Editing a minibinder against an Agrococcus CinA family protein

The starting design was a 63-residue minibinder that laid its first strand alongside a strand of the target, a CinA family protein from Agrococcus. All structures and binding outcomes here were estimated by computation, and none has been measured.

Target sequence: MPDFDEDLQERIARRVQEDGLSVGVAESLTGGLLTDALATSEGSGEWLRGGIVAYGTEVKRSLLAVDGPVISRECATQMADAARRLLGADVGLGITGVGGPDRQEGQPVGTVLIACATPDGSIAEEHAFDGDAPEIVDASVEHGMRVLLRALDGAQEVRHG

Starting design: MEDYEGAVVFRAQNRKKGISIYILDDGKTYILVVYDKNGKELEEVVFDDFEDAVDEFREVLRR

The two are predicted to dock like this:
């Protein structure tokens, strides 16, 4: 069930603005839709540095410094780190996965890896979404925003703990 | 993107600079194109080697 603050974009925007943080995004399967979702927030021009879409393994290696399998937690983390570096952002959000129609690197369609890197550390999550390609992309965008919010919350806990 | 041949293999939107950068692969060359926020083309450079297009991309972001 939703809580009374149902708009993920509003919660993210409030948190980054309160902490004075900027955000950059690196995407593959979501094709820029995660960046677009964050951009809908009023005031996003102050904190959202933009987004990167990179297709294919060689592009990820050369431009985003990915050095292993692209369907992996490590790749998502490296993409998040690259977004921080290339866009000059405090926080990087990276997302890679198998949107279909075929499996990739032996991983089934719906396998999605999401990472968020902050100055205090990084988190990475693996998800297995059901549905067709648009449904997988929609779920990936939603969970990308949830990972970002969790990483922002985790940074505060570390500072107080 | 106007009438460029090839597949887009990379794009970056830098909202602070108000630009979007594309790299296209047409099977023979790599084409780097920069647009402003209104879609006006600011730069177009063709490279034989992907690493040269990567270097120009990084330079555009530094400007």
């Amino acid at each position: 069930m939703p809580d009374f603050d149902e708009d993920l974009q509003e919660r993210i925007a409030r948190r980054v603005q309160e902490d004075g943080l900027s955000v950059g995004v690196a995407e593959s399967l979501t094709g820029g839709l995660l960046t677009d979702a964050l951009a809908t927030s009023e005031g996003s021009g102050e904190w959202l540095r933009g987004g990167i879409v990179a297709y294919g393994t060689e592009v990820k290696r050369s431009l985003l410094a990915v050095d292993g399998p692209v369907i992996s937690r490590e790749c998502a983390t490296q993409m998040a780190d690259a977004a921080r570096r290339l866009l000059g952002a405090d926080v990087g959000l990276g997302i890679t996965g198998v949107g279909g129609p075929d499996r990739q690197e032996g991983q089934p369609v719906g396998t999605v890896l999401i990472a968020c890197a902050t100055p205090d550390g990084s988190i990475a999550e693996e998800h297995a979404f059901d549905g067709d390609a648009p449904e997988i992309v929609d779920a990936s965008v939603e969970h990308g925003m949830r990972v970002l919010l969790r990483a922002l919350d985790g940074a505060q806990e570390v500072r107080h703990g | 993107m106007e009438d460029y041949e090839g597949a887009v293999v990379f794009r970056a939107q830098n909202r602070k600079k108000g630009i979007s950068i594309y790299i296209l692969d047409d099977g023979k060359t790599y084409i780097l194109v920069v647009y402003d926020k209104n879609g006006k083309e600011l730069e177009e450079v063709v490279f034989d080697d992907f690493e040269d297009a990567v270097d120009e991309f990084r330079e555009v972001l530094r400007r």

Binder Val9, Arg11, Gln13 and Arg15 made backbone hydrogen bonds with target Tyr55, Val53, Gly51 and Arg49, respectively. Beside this pairing, binder Phe10 and the helix residues Phe50, Val54, Phe57 and Leu61 covered a largely hydrophobic patch that included target Ile52, Val59, Leu63 and Leu86. Each round edited the working design, meaning the best binder so far, and was compared with it.

Round 1. Gln13 to Arg changed a strand residue whose backbone paired with target Gly51. The variant was predicted to bind much more weakly and was dropped. It had no reliable pose, so its contacts could not be read. Arginine can make the same backbone bond, which suggests that its length or charge was the difficulty.

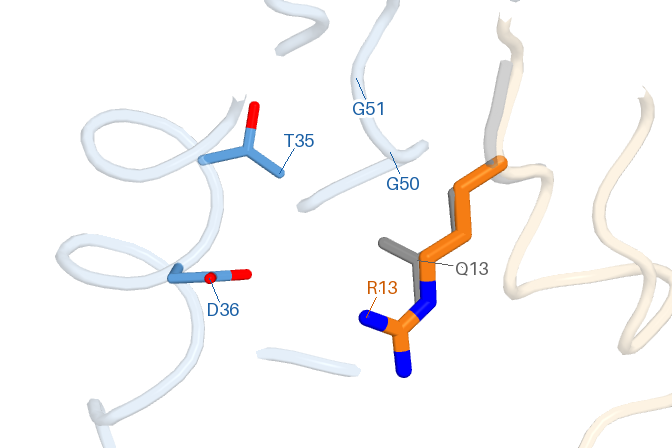
Gln13 to Arg, overlaid on the earlier pose near target Thr35, Asp36 and Gly51, with the old side chain gray, the new one orange and target residues blue. Dashes in these pictures mark polar contacts in a single prediction; the text counts only contacts that most of the models share.

Round 2. Val9 to Ala was combined with Ala12 to Lys. Val9 had paired with target Tyr55 and rested against Val59, while Ala12 only grazed target Gly51 and Ile52. Predicted binding became far weaker, and neither edit was kept. The binder could not be placed with confidence. A long, charged lysine may have fitted poorly beside target Ile52, though the smaller residue at position 9 could also have contributed.

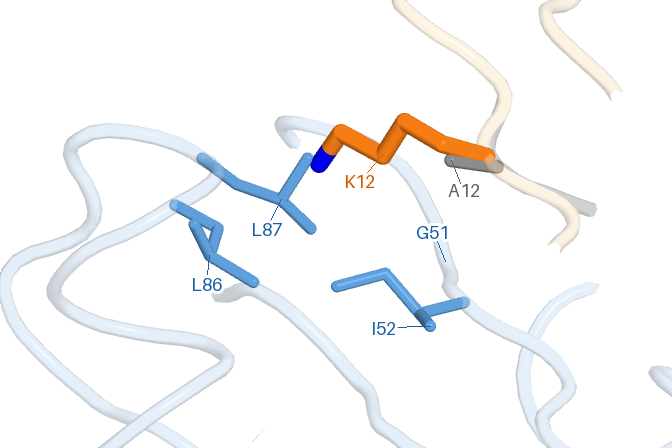
Ala12 to Lys, overlaid on the earlier pose beside target Gly51, Ile52, Leu86 and Leu87.

Round 3. Arg11 to Ile in the strand came with Phe50 to Leu in the helix. Arg11 had paired with and leaned on target Val53 and bonded to the backbone of target Gly31; Phe50 had touched target Val59 and Ser62. The pair was predicted to bind much more weakly and was discarded. No dependable pose emerged. Losing the arginine's reach, the aromatic surface or both might explain the drop.

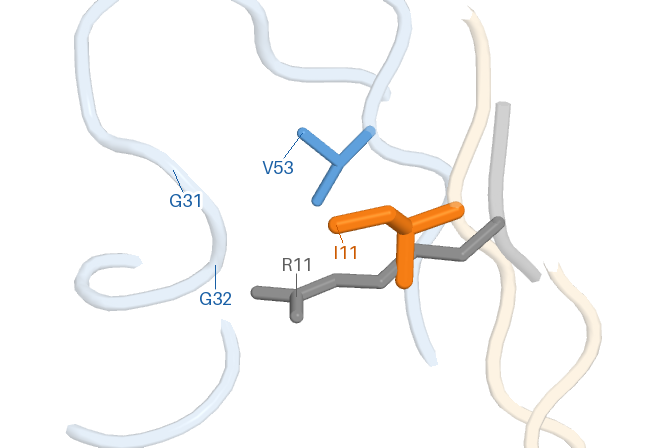
Arg11 to Ile, with target Gly31, Gly32 and Val53.

Round 4. Arg58 to Lys altered a helix residue that hydrogen-bonded to the backbone of target Ser62. The prediction was for weaker binding, so arginine stayed. The new contacts were uncertain. Because the charge was conserved, arginine's longer reach and broad guanidinium group probably mattered.

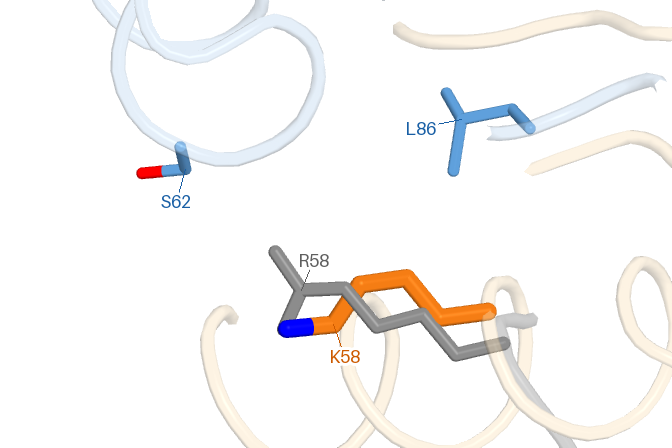
Arg58 to Lys, overlaid on the earlier pose near target Ser62 and Leu86.

Round 5. Lys16 to Leu was paired with Ile23 to Phe. Lys16, in a loop, had lain against target Arg49 despite their like charges, and Ile23, in the second strand, had scarcely reached target Leu63. This variant was expected to bind far more weakly and was set aside. Its placement was unresolved. Any relief of charge repulsion may have been outweighed by an exposed leucine or by crowding from the new ring.

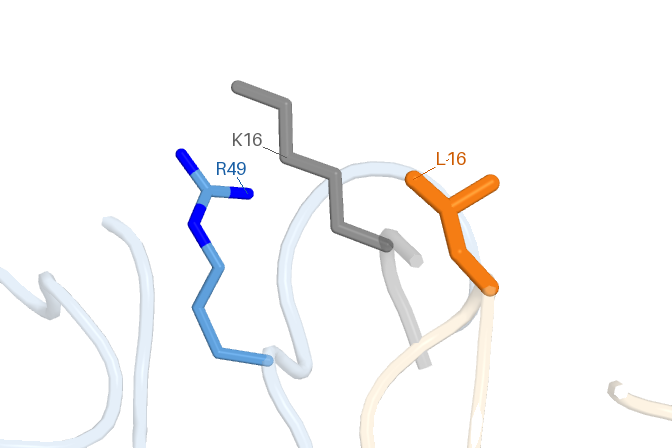
Lys16 to Leu, overlaid on the earlier pose next to target Arg49.

Round 6. The edits were Asn14 to Ser and Val54 to Leu. Asn14, at the strand's end, had brushed target Arg49 and Leu87, while Val54 sat on target Leu63. Modelled binding was weaker, and both were dropped. With no trustworthy pose, the contacts offered no explanation, and neither edit could be singled out.

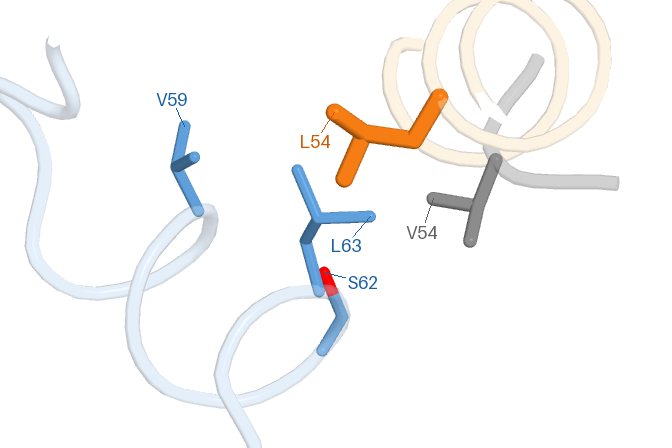
Val54 to Leu, with target Val59, Ser62 and Leu63.

Round 7. Val9 to Met and Phe10 to Trp enlarged neighboring strand residues. Val9 had touched target Val59, and Phe10 had lain across target Ile52, Ala54, Val59 and Leu63. The design was predicted to bind much more weakly and was not retained. It gave no convincing pose. Tryptophan may have been too bulky for the strands to pair, although methionine's share was unknown.

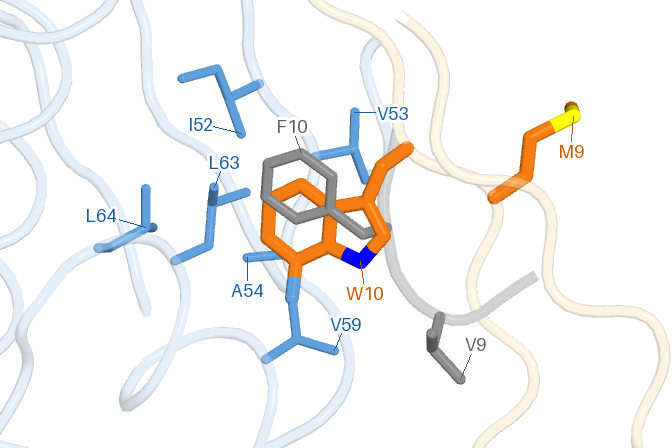
Phe10 to Trp and Val9 to Met, among target Ile52, Ala54, Val59 and Leu63.

Round 8. Val8 to Ala trimmed a strand residue in marginal contact with target Tyr55. Computed binding weakened, and valine was kept. The pose was uncertain, and so faint an original contact did not explain the result. Valine favors strand structure more than alanine does, so it may have supported the binder's own shape.

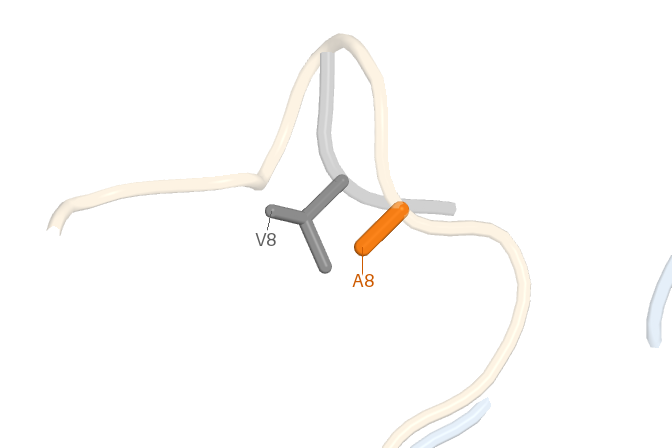
Val8 to Ala, with no target residue near enough to be drawn.

Round 9. Val9 to Trp replaced the residue that paired with target Tyr55 and touched Val59. The variant was predicted to bind more weakly and was dropped. Its contacts could not be established, but a compact, beta-branched side chain probably suited this strand position better than a large ring.

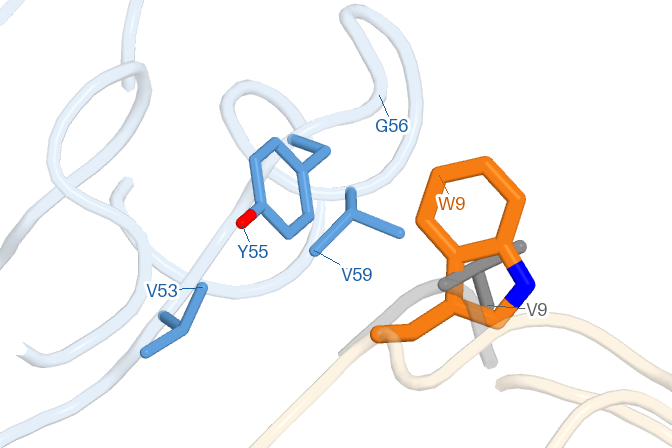
Val9 to Trp, with target Val53, Tyr55, Gly56 and Val59.

Round 10. Val9 to Glu accompanied Arg15 to Ile. Val9 had rested on target Val59. Arg15, in the loop, had bonded to target Ser44 and stretched along Leu48, Arg49 and Gly50. Weaker binding was predicted, and the working design stood. No reliable pose was found. Isoleucine cannot make the side-chain hydrogen bond, and glutamate would bring charge to a nonpolar contact, so either could have hurt.

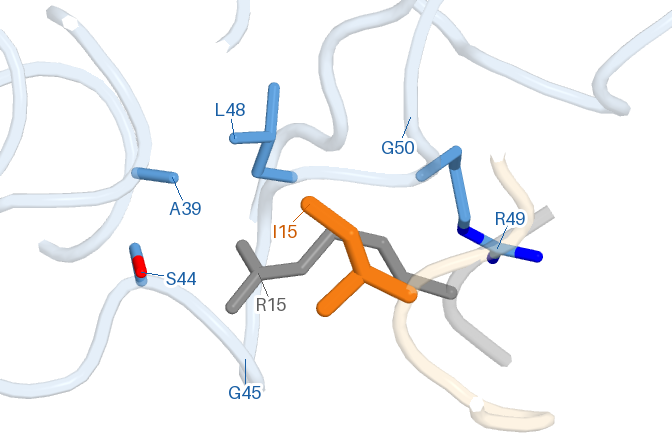
Arg15 to Ile, with target Ser44, Leu48, Arg49 and Gly50.

Round 11. Val8 to Ala was tried with Gln13 to Leu. Val8 had lightly touched target Tyr55, and Gln13 had paired with target Gly51. The combination was expected to bind more weakly and was discarded. Its pose was unresolved. Since Val8 to Ala alone had given a similar outcome, little could be concluded about leucine except that it provided no rescue.

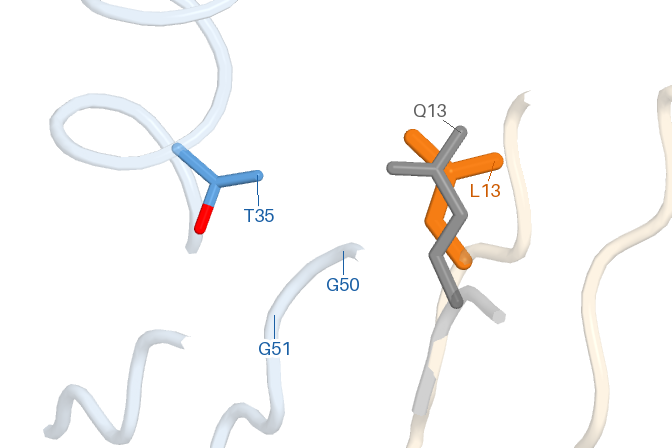
Gln13 to Leu, with target Thr35, Gly50 and Gly51.

Round 12. Ala12 to Asn changed the small strand residue that just reached target Gly51 and Ile52. Predicted binding was much weaker, so alanine remained. The variant could not be placed reliably. Taken with the lysine of round 2, this suggested a tight, nonpolar space unsuited to larger polar groups.

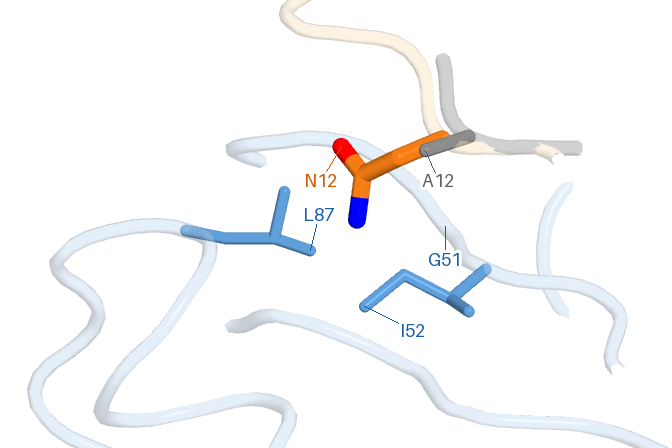
Ala12 to Asn, overlaid on the earlier pose by target Gly51, Ile52 and Leu87.

Round 13. Phe10 to Tyr added a hydroxyl to the ring lying on target Ile52, Ala54, Val59 and Leu63. The variant was predicted to bind far more weakly and was dropped. No credible pose resulted. As with tryptophan, there may have been no room for extra bulk, and burying a hydroxyl without a partner would add a further cost.

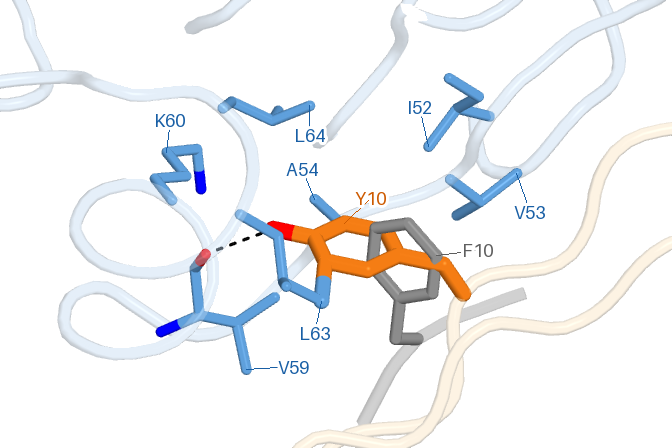
Phe10 to Tyr, among target Ile52, Ala54, Val59, Leu63 and Leu64.

Round 14. Phe57 to Tyr added a hydroxyl to the helix ring that contacted target Leu63 and Leu86. Modelled binding weakened sharply, and the edit was not kept. The new contacts were unknown, but a polar tip probably sat poorly among these leucines.

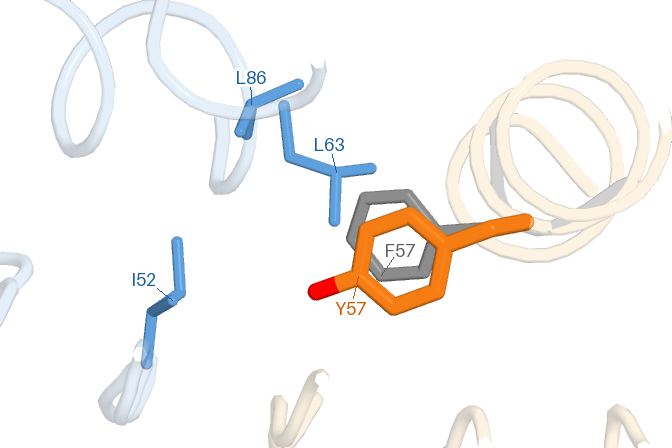
Phe57 to Tyr, overlaid on the earlier pose near target Ile52, Leu63 and Leu86.

Round 15. Phe57 to Asp put a short, acidic side chain in place of the same ring against target Leu63 and Leu86. The design was predicted to bind more weakly, and phenylalanine stayed. The pose was again uncertain. A preference for nonpolar side chains would fit both substitutions, though the contacts did not explain why aspartate cost less than tyrosine.

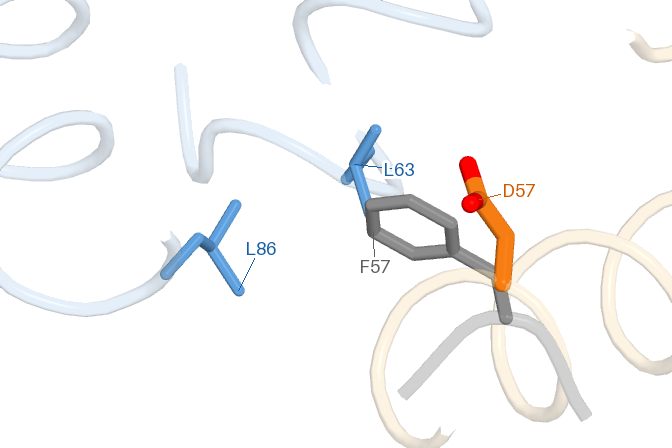
Phe57 to Asp, with target Leu63 and Leu86.

Round 16. Val9 to Ile was combined with Arg11 to Lys. Val9 had contacted target Tyr55 and Val59, and Arg11 target Gly31 and Val53. The variant was predicted to bind more tightly and became the working design. Ile9 kept the backbone bond to target Tyr55 and the contact with Val59. Lys11 kept the backbone pairing with target Val53 but lost the packing there and the bond to Gly31. Isoleucine may have added nonpolar surface while preserving beta-branching, but the gain could not be assigned to either edit.

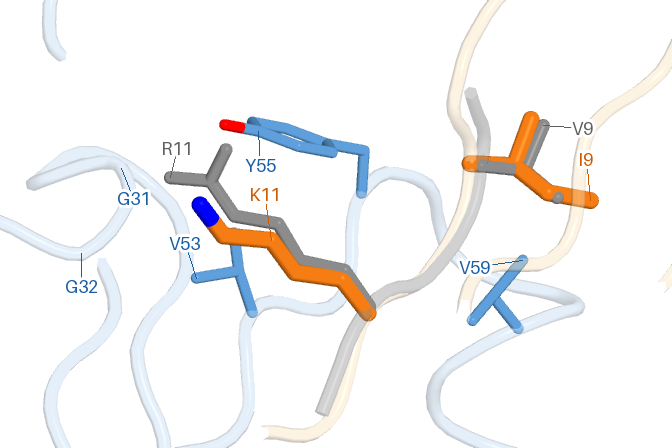
Arg11 to Lys and Val9 to Ile, with target Gly31, Val53, Tyr55 and Val59.

Round 17. Arg15 to Gln shortened and neutralized the loop residue that bonded to target Ser44 and lay along Leu48, Arg49 and Gly50. Much weaker binding was predicted, so arginine was retained. No dependable pose was available. Glutamine may have been too short to reach target Ser44 and secure this end of the strand.

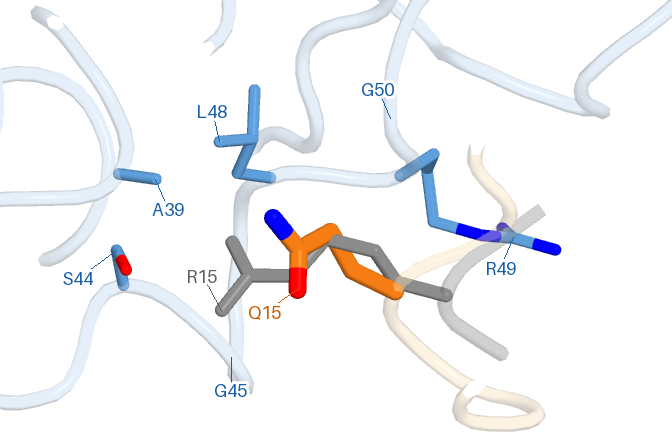
Arg15 to Gln, with target Ser44, Leu48, Arg49 and Gly50.

Round 18. Phe10 to Val removed the ring that spanned target Ile52, Ala54, Val59 and Leu63. The design was predicted to bind much more tightly, and the edit was carried forward with Ile9 and Lys11. Val10 packed only against target Val59. Elsewhere, binder Ala12 settled onto target Ile52, binder Arg15 gained a bond to the backbone of target Leu48, and binder Val54 met target Ser62. Binder Phe50 and Phe57 lost contact with target Leu63 and Leu86, respectively. The smaller, strand-favoring valine probably let the binder seat more closely, which would also fit the results with tyrosine and tryptophan.

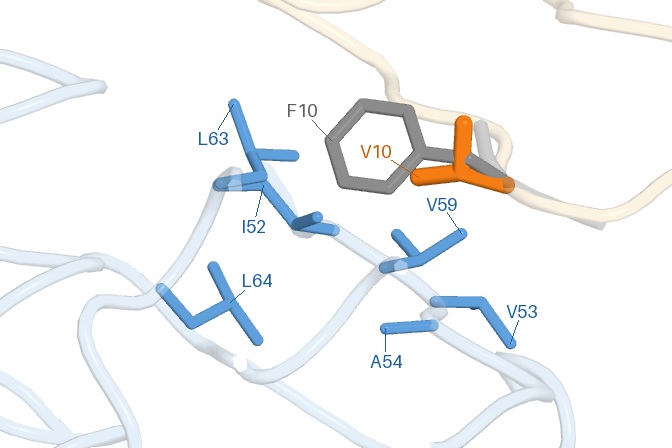
Phe10 to Val, among target Ile52, Ala54, Val59 and Leu63.

Round 19. Arg15 to Gln and Arg58 to Lys were made together. Arg15 now bonded to target Ser44 and the Leu48 backbone, while Arg58 bonded to the backbone of target Ser62 and touched Leu63 and Leu86. The pair was predicted to bind more weakly and was dropped. Gln15 kept its packing along target Leu48 to Gly50 and its backbone pairing with Arg49, but lost the bonds to Ser44 and Leu48. Lys58 preserved the arginine's contacts. The lost bonds were the likelier cause, although Arg58 to Lys alone had also weakened predicted binding.

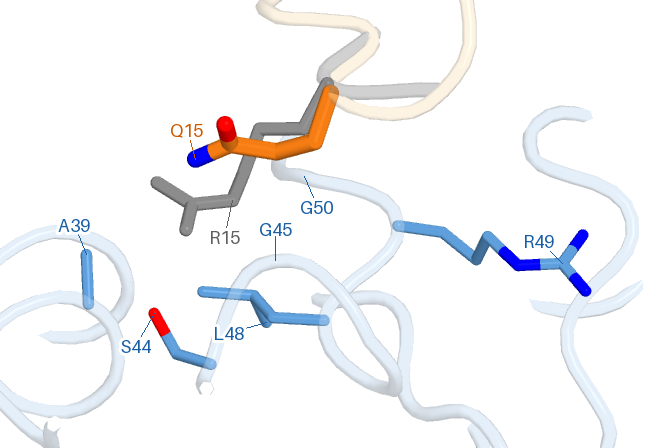
Arg15 to Gln, beside target Ala39, Ser44, Leu48 and Arg49.

The best design overall came from round 18 and carried Val9 to Ile, Phe10 to Val and Arg11 to Lys. It had a confidently modelled interface and was predicted to bind much more tightly than the start.

Final design: MEDYEGAVIVKAQNRKKGISIYILDDGKTYILVVYDKNGKELEEVVFDDFEDAVDEFREVLRR

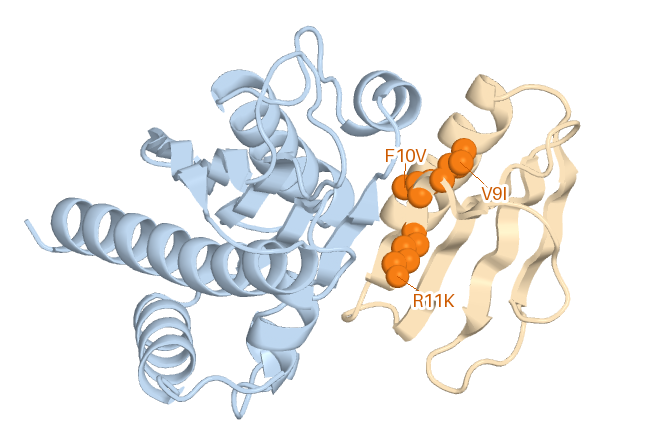
The whole final complex, with the target pale blue, the binder pale orange and the side chains that differ from the start as orange spheres.

For this target, the predictions favored a binder strand paired through positions 9, 11, 13 and 15 with the backbone of target Tyr55, Val53, Gly51 and Arg49. Compact nonpolar side chains suited it: isoleucine at 9 and valine at 10 against target Val59, and alanine at 12 against target Ile52. Position 10 did better with valine than with a ring that touched more of the target. Lysine at 11, which lay against target Val53 in the final complex, was tested only together with Ile9. Arginine was favored at 15, for its bonds to target Ser44 and Leu48, and at 58, beside target Ser62. On the helix, Phe50, Val54, Phe57 and Leu61 supplied nonpolar cover for target Val59, Leu63, Ile52 and Leu87, while binder Glu51 bonded to target Ser62.

The predictions disfavored aromatic rings at binder positions 9 and 10, larger polar residues at 12, arginine at 13, polar groups at 57, alanine at 8, and shorter replacements for the arginines at 15 and 58.